# Mutating a minibinder against a Plasmodium yoelii YIR protein

The target was a YIR protein from Plasmodium yoelii 17X.

Target sequence, possibly a single domain: MYDDDFKKHCTNGNCVDDTDKINARCLYIFDTFFKNDSGLENDAKGNIYIVQYILIWLSYVLSLIKINQDDNRTFFYNNYIEKHHTYKTKINGLTGYQNYKDLIDENNYILSMDKSIIYKLYDAFSTLCDIYIEFDPKDLNCEKSSEKIITLVKISAIFMY

Starting binder sequence: MTKEEKEEAKEILRKYLKKKGYSEEITSLAVSIKAQSLEGNPEEYAQLYRILKSKKFQEKLKQ

Modelled complex:
Amino acid sequence: MYDDDFKKHCTNGNCVDDTDKINARCLYIFDTFFKNDSGLENDAKGNIYIVQYILIWLSYVLSLIKINQDDNRTFFYNNYIEKHHTYKTKINGLTGYQNYKDLIDENNYILSMDKSIIYKLYDAFSTLCDIYIEFDPKDLNCEKSSEKIITLVKISAIFMY
Amino acid sequence: MTKEEKEEAKEILRKYLKKKGYSEEITSLAVSIKAQSLEGNPEEYAQLYRILKSKKFQEKLKQ
């Protein structure tokens, strides 16, 4: 269950603070796409650009919590990403990157974006999901959104000729 | 995906976001990041979206 999957990433086996809960979810997402506990999903490791979306989410949720810090994202990086063993555990089969921290550091500009930009950027990605629902109402969860954009482009190109 | 198809997709996304009222700065940034995903496996992005929107994932993060 999700609760058990999150607890294994909690510092004391139990997430109490909001940042502990966010860290557990962050590691759950990274494990889902990059940890190879089977041979069935190795193709996911070739798509490092998904890390950009993970970090947009992370920046967004960190901006929602209230802690006694000037920048929740700097606090999270210094106390979780830098220190938590799981971020520094070697990932097998990932060319050019040793661990989750390397993937995060490659995209660190997202964690440094102005708070107002992150809010609007996160909202924009949710709004882009809506465009695909208009083209396929049965895809209520924005499945295959990138495929639908490609299809729309191909349809437009055909009609232009 | 051809270079021309990618540029057309970016223009479609840009026009949509501008129609929804996003500024040029936000539109350009969102389009740039989304365009990189057009070469990726769309099932991975759908899976991420489902995880982020799931009730249990969002539960204890809300005020």

All structures and binding effects described here were inferred by computation rather than measured.

## The binder's N-terminus and interface tyrosines

The model indicated that mutating methionine 1 to glutamate left the interface about as strong as before. At the binder's tip, Met1 had rested against target Ile150, whereas glutamate found no lasting partner. That hydrophobic contact appeared dispensable, and the starting sequence remained the working design.

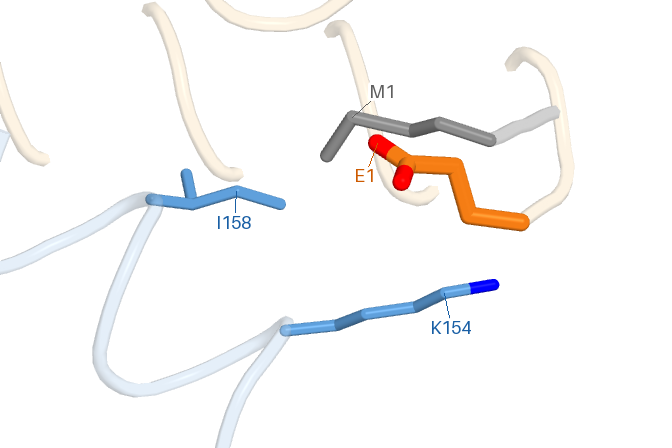
Methionine 1 to glutamate near target Lys154 and Ile158, with the old binder overlaid on the new pose, the old side chain gray, the new one orange and target residues blue. Here and below, any dashes link polar atoms that lie close in one sampled model; the text goes by what most predictions agree on, which may be fewer bonds.

Tyrosine 45 to phenylalanine made for an essentially unchanged binder in the prediction and was not kept. Removing the hydroxyl cost this helix 3 residue its hydrogen bond to target Asn47, but the ring still lay against Ile50 and Tyr53, which apparently sufficed.

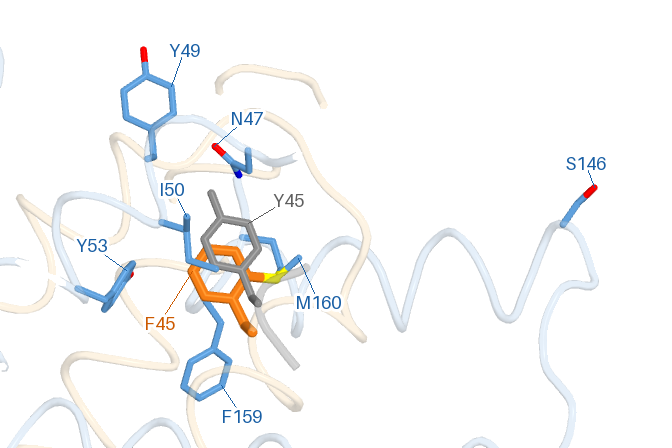
Tyrosine 45 to phenylalanine, with target Asn47, Ile50 and Tyr53.

Carrying tyrosine 22 to aspartate, the binder was predicted to interact more weakly than the working design. From the loop after helix 1, Tyr22 had hydrogen-bonded to target Asp123 and Thr127 and leaned on Ala124. A short acid might lose that reach and repel Asp123, but the variant could not be placed reliably, so this explanation was tentative.

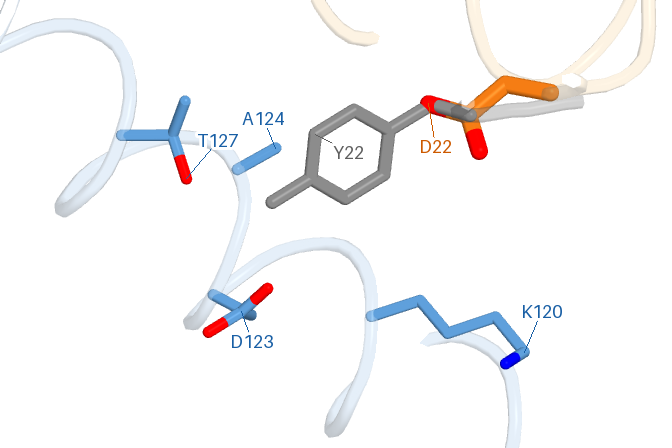
Tyrosine 22 to aspartate, overlaid on the earlier pose, with target Asp123, Ala124 and Thr127.

## Helices 1 and 2, and the contact with target Gln52

According to the model, alanine 9 to phenylalanine together with glutamine 36 to lysine greatly strengthened the interface. Position 9, in helix 1, had no consistent target contact before or after. In helix 2, Lys36 stayed against target Tyr49 but lost glutamine's hydrogen bond to Gln52. The pose shifted, bringing binder Ser37 into a backbone hydrogen bond with target Asn47, and binder Leu48 onto target Tyr132. This variant became the working design.

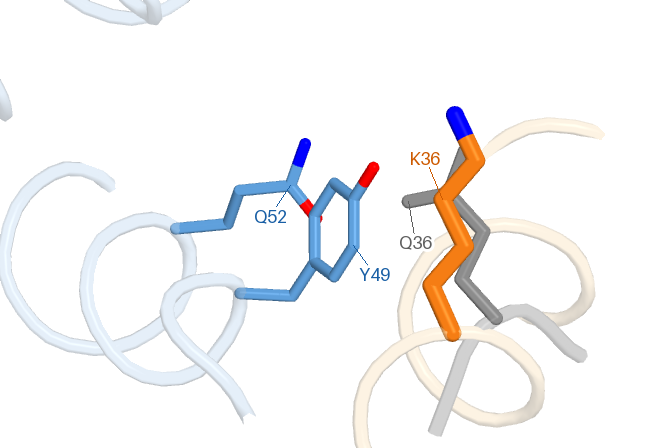
Glutamine 36 to lysine, with target Tyr49 and Gln52.

Reverting lysine 36 to glutamine made for a better predicted binder and was carried forward. The amide regained its hydrogen bond to target Gln52, a likely source of the gain. Only Phe9 now differed from the start, so the net improvement belonged to it. Direct contacts did not explain its benefit, though it may have changed how the binder's own helices packed.

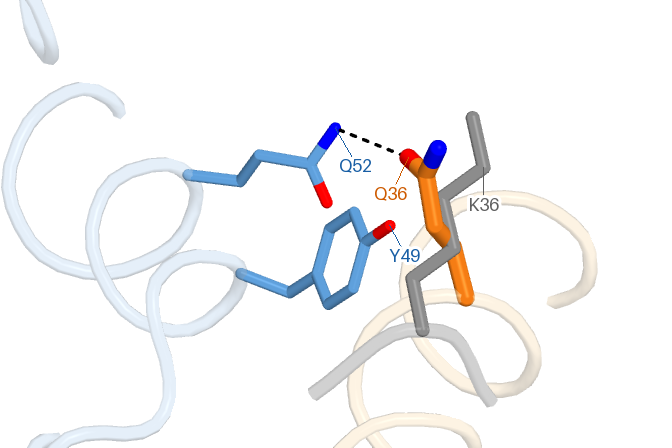
Lysine 36 to glutamine, with target Tyr49 and Gln52.

## From the end of helix 2 into helices 3 and 4

With glutamate 44 to serine and isoleucine 51 to valine, the computed interaction was far weaker than the working design's. In helix 3, Glu44 had hydrogen-bonded to target Tyr132 and Ser146, and Ile51 had pressed on target Phe135. The pose shifted, leaving Ser44 with only glancing contacts and Val51 against target Tyr28. Either shortened side chain could have been responsible.

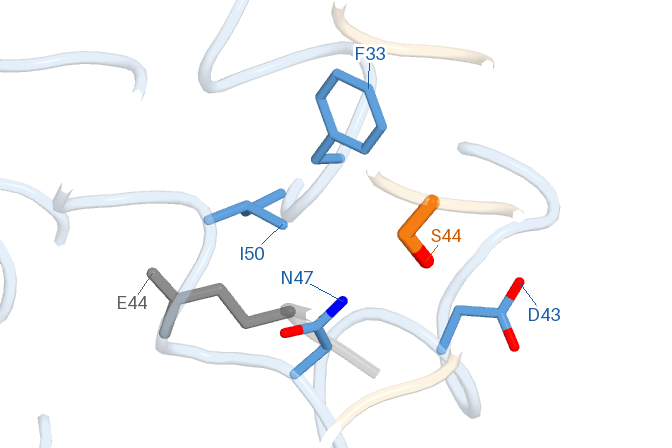
Glutamate 44 to serine, with the old binder overlaid on the new pose near target Phe33, Asp43, Asn47 and Ile50.

The model suggested that leucine 38 to lysine plus glutamine 47 to lysine sharply weakened the interface. Leu38, in helix 2, had lacked a stable target partner, and its replacement only grazed target Ser146. In helix 3, position 47 traded a hydrogen bond to target Asp136 for packing against Thr32 and Phe33 as the binder moved. The effects of the two added charges could not be separated.

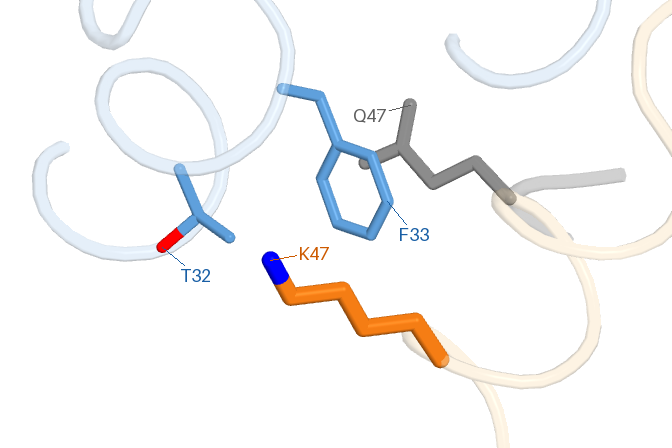
Glutamine 47 to lysine, with the old binder overlaid on the new pose near target Thr32 and Phe33.

Glycine 40 to alanine made for a worse binder in the prediction. At the end of helix 2, glycine had brushed target Asn47 and Tyr49, while alanine sat more firmly on Tyr49. The extra contact brought no benefit, perhaps because the site needed glycine's small size or backbone freedom.

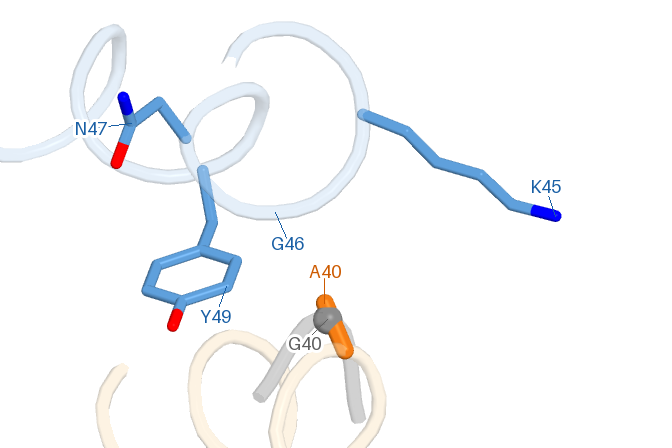
Glycine 40 to alanine, with target Asn47 and Tyr49.

Carrying phenylalanine 57 to methionine, the binder formed a weaker modelled interaction than the working design. The helix 4 ring had nestled against target Ile131 and Phe135. In a shifted pose, methionine instead met target Phe6, Arg25, Ile29 and Trp57, the patch this position had occupied at the start. A rigid aromatic ring probably suited the Phe135 surface better than a flexible chain.

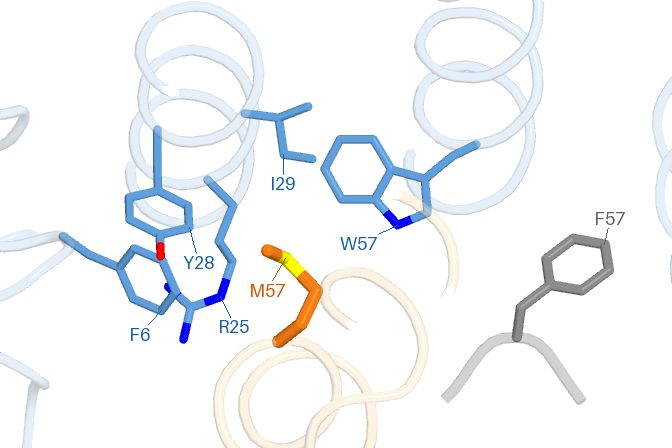
Phenylalanine 57 to methionine, with the old binder overlaid on the new pose near target Phe6, Arg25, Ile29 and Trp57.

In the model, leucine 52 to isoleucine left the interface intact. This helix 3 leucine had packed against target Ile131, which the differently branched isoleucine only skimmed. A snug fit seemed unnecessary here, and the working design kept leucine.

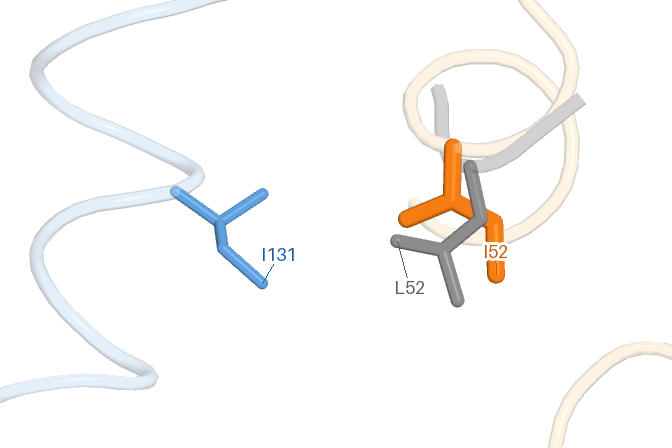
Leucine 52 to isoleucine, with target Ile131.

## Polar contacts along helices 2 and 3

Lysine 34 to tyrosine, combined with glutamate 44 to asparagine, made for a much worse predicted binder. Both original residues had hydrogen-bonded to target Ser146, and binder Glu44 also to target Tyr132. Those bonds vanished in a different pose, with Tyr34 against target Tyr53 and Leu128, and Asn44 against target Phe33. Losing the polar network was a plausible cause, though neither mutation could be singled out.

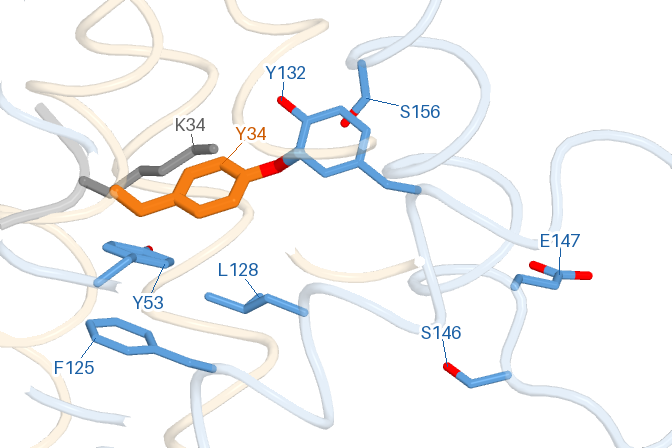
Lysine 34 to tyrosine, with target Tyr53, Leu128, Tyr132 and Ser146.

With serine 37 to glutamate, the predicted interaction roughly matched the working design's. The longer helix 2 residue preserved the hydrogen bonds to target Asn47 and Tyr53 and added packing against Tyr49. The site evidently had room for it, but the mutation was not adopted.

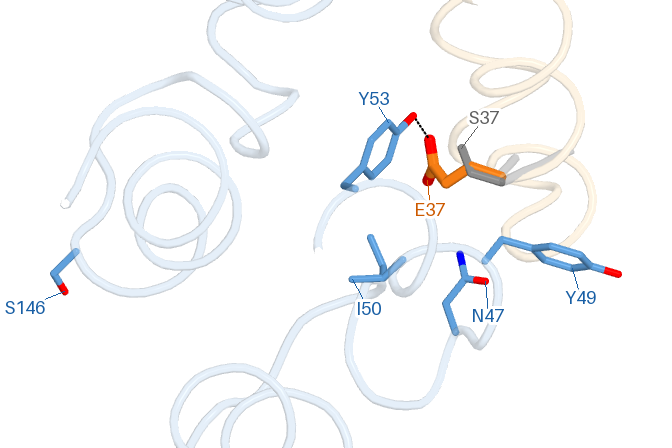
Serine 37 to glutamate, with target Asn47, Tyr49 and Tyr53.

The model found the interface about equally strong after glutamine 47 to aspartate. The shorter acid gave up the hydrogen bond to target Asp136 without finding another partner, suggesting that this bond contributed little. Glutamine stayed.

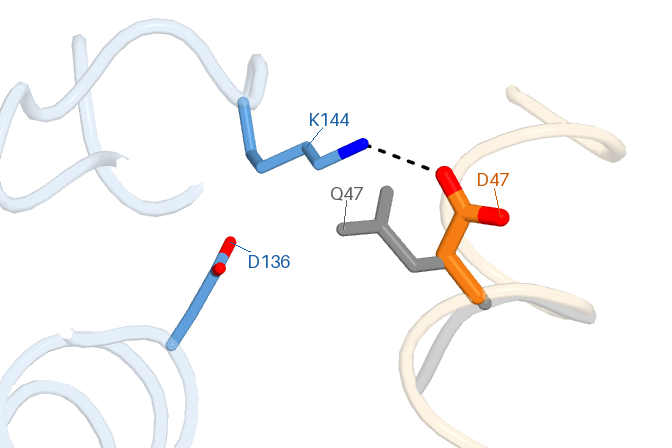
Glutamine 47 to aspartate, with target Asp136 and Lys144.

## Helices 1 and 2 around target Leu128

Leucine 13 to tyrosine made for a far worse binder by computation. Either residue reached from helix 1 to target Leu128, but with tyrosine, binder Leu17 lost its own contact there. Target Thr127 also lost its packing with binder Lys20 and its hydrogen bond to binder Tyr22. The bulkier ring seemed to displace its neighbours.

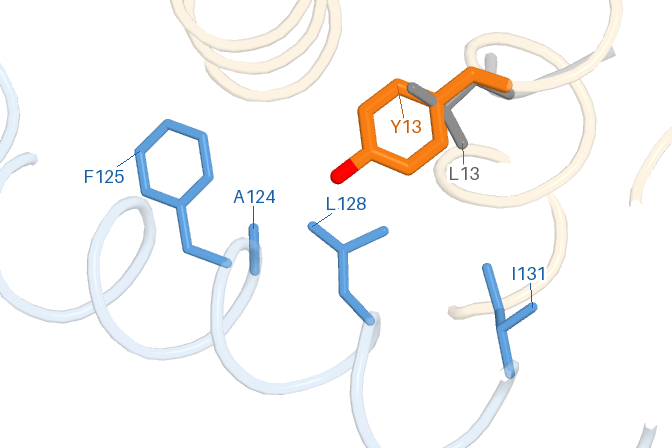
Leucine 13 to tyrosine, with target Ala124, Phe125, Leu128 and Ile131.

Carrying isoleucine 26 to tryptophan, the binder was expected to interact far more weakly than the working design. Both side chains, early in helix 2, lay against target Ile117 and Lys120, so the contacts did not explain the drop. The large indole may have fitted only with strain.

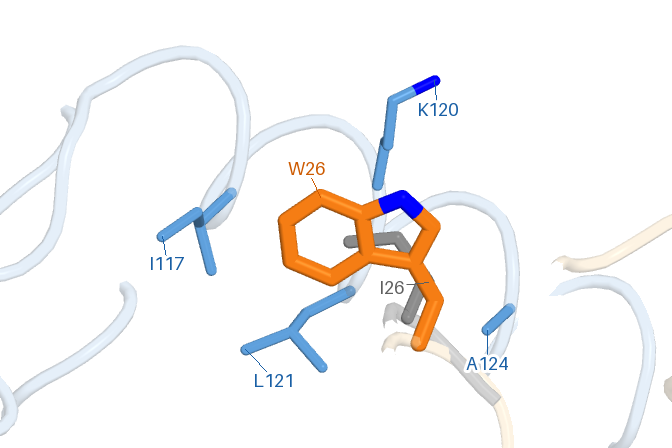
Isoleucine 26 to tryptophan, with target Ile117 and Lys120.

The model indicated that lysine 34 to asparagine severely weakened the interface. Asparagine touched target Phe125 and Leu128 but lacked lysine's hydrogen bond to Ser146, and the shifted pose separated binder Ser37 from target Tyr53. This single mutation suggested that lysine's reach and positive tip mattered, consistent with the earlier tyrosine-containing variant at this position.

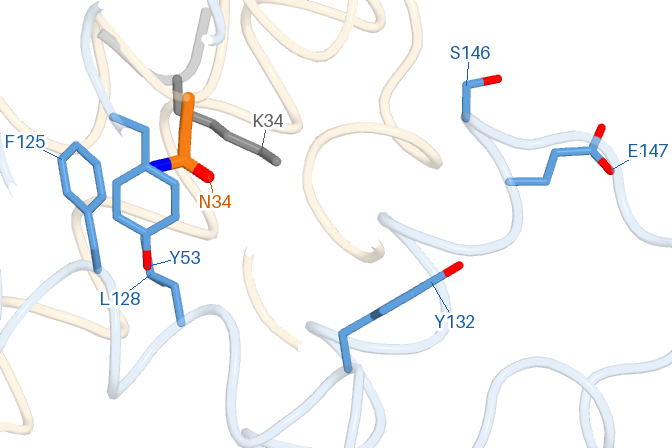
Lysine 34 to asparagine, with target Phe125, Leu128 and Ser146.

Tyrosine 16 to glutamate made for a poorer predicted binder. The helix 1 ring had covered target Thr127 and Ile131, whereas glutamate scarcely reached Ile131, and the pose slipped. A carboxylate was probably a poor match for this largely nonpolar patch.

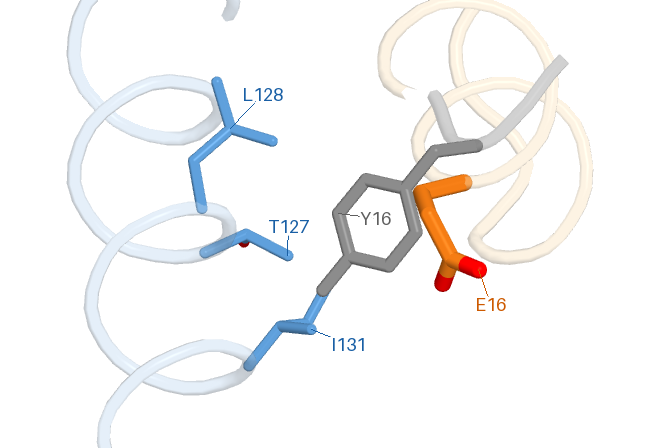
Tyrosine 16 to glutamate, with target Thr127, Leu128 and Ile131.

With alanine 35 to methionine, the computed interaction was stronger than the working design's, and the mutation was kept. Neither residue steadily touched the target, so the effect was presumably indirect. Elsewhere on helix 2, Ile33 gained contact with target Tyr53, Lys34 met target Glu147, and Gly40 formed a backbone hydrogen bond to target Asn47.

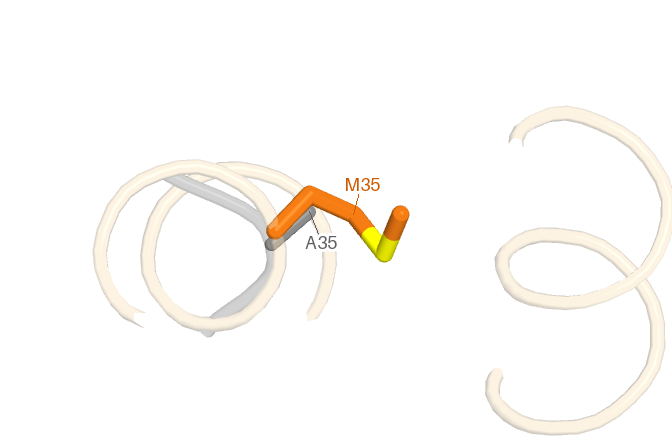
Alanine 35 to methionine, with no target residue near enough to be drawn.

## The interface as a whole

The best design carried alanine 9 to phenylalanine and alanine 35 to methionine. It was predicted to bind far better than the start, with a confidently modelled interface.

Final binder sequence: MTKEEKEEFKEILRKYLKKKGYSEEITSLAVSIKMQSLEGNPEEYAQLYRILKSKKFQEKLKQ

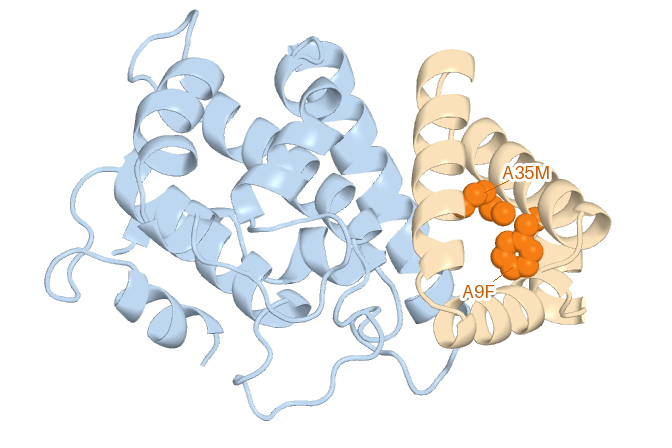
The final complex, with the target pale blue, the binder pale orange and side chains that differ from the start as orange spheres.

The predictions favored aromatic binder residues along the target helix running from Asp123 to Phe135: Tyr16 and Phe57 for packing, and Tyr22 for hydrogen bonds as well. They preferred medium-sized aliphatic side chains at binder positions 13 and 26, and glycine at 40. Among polar residues, they favored Gln36 opposite target Gln52, and Lys34, which finally hydrogen-bonded to target Tyr132 and formed a salt bridge with Glu147. Binder Glu44 also looked worth preserving, although it was never mutated alone.

Binder positions 1, 37, 45, 47 and 52 each tolerated a substitution, while the retained gains came from larger hydrophobic residues at 9 and 35, outside the direct contact surface. The predictions favored avoiding bulky rings at 13 and 26, acids in place of Tyr16 or Tyr22, and mutations that sent helices 3 and 4 back toward their starting sites around target Phe33 and Arg25.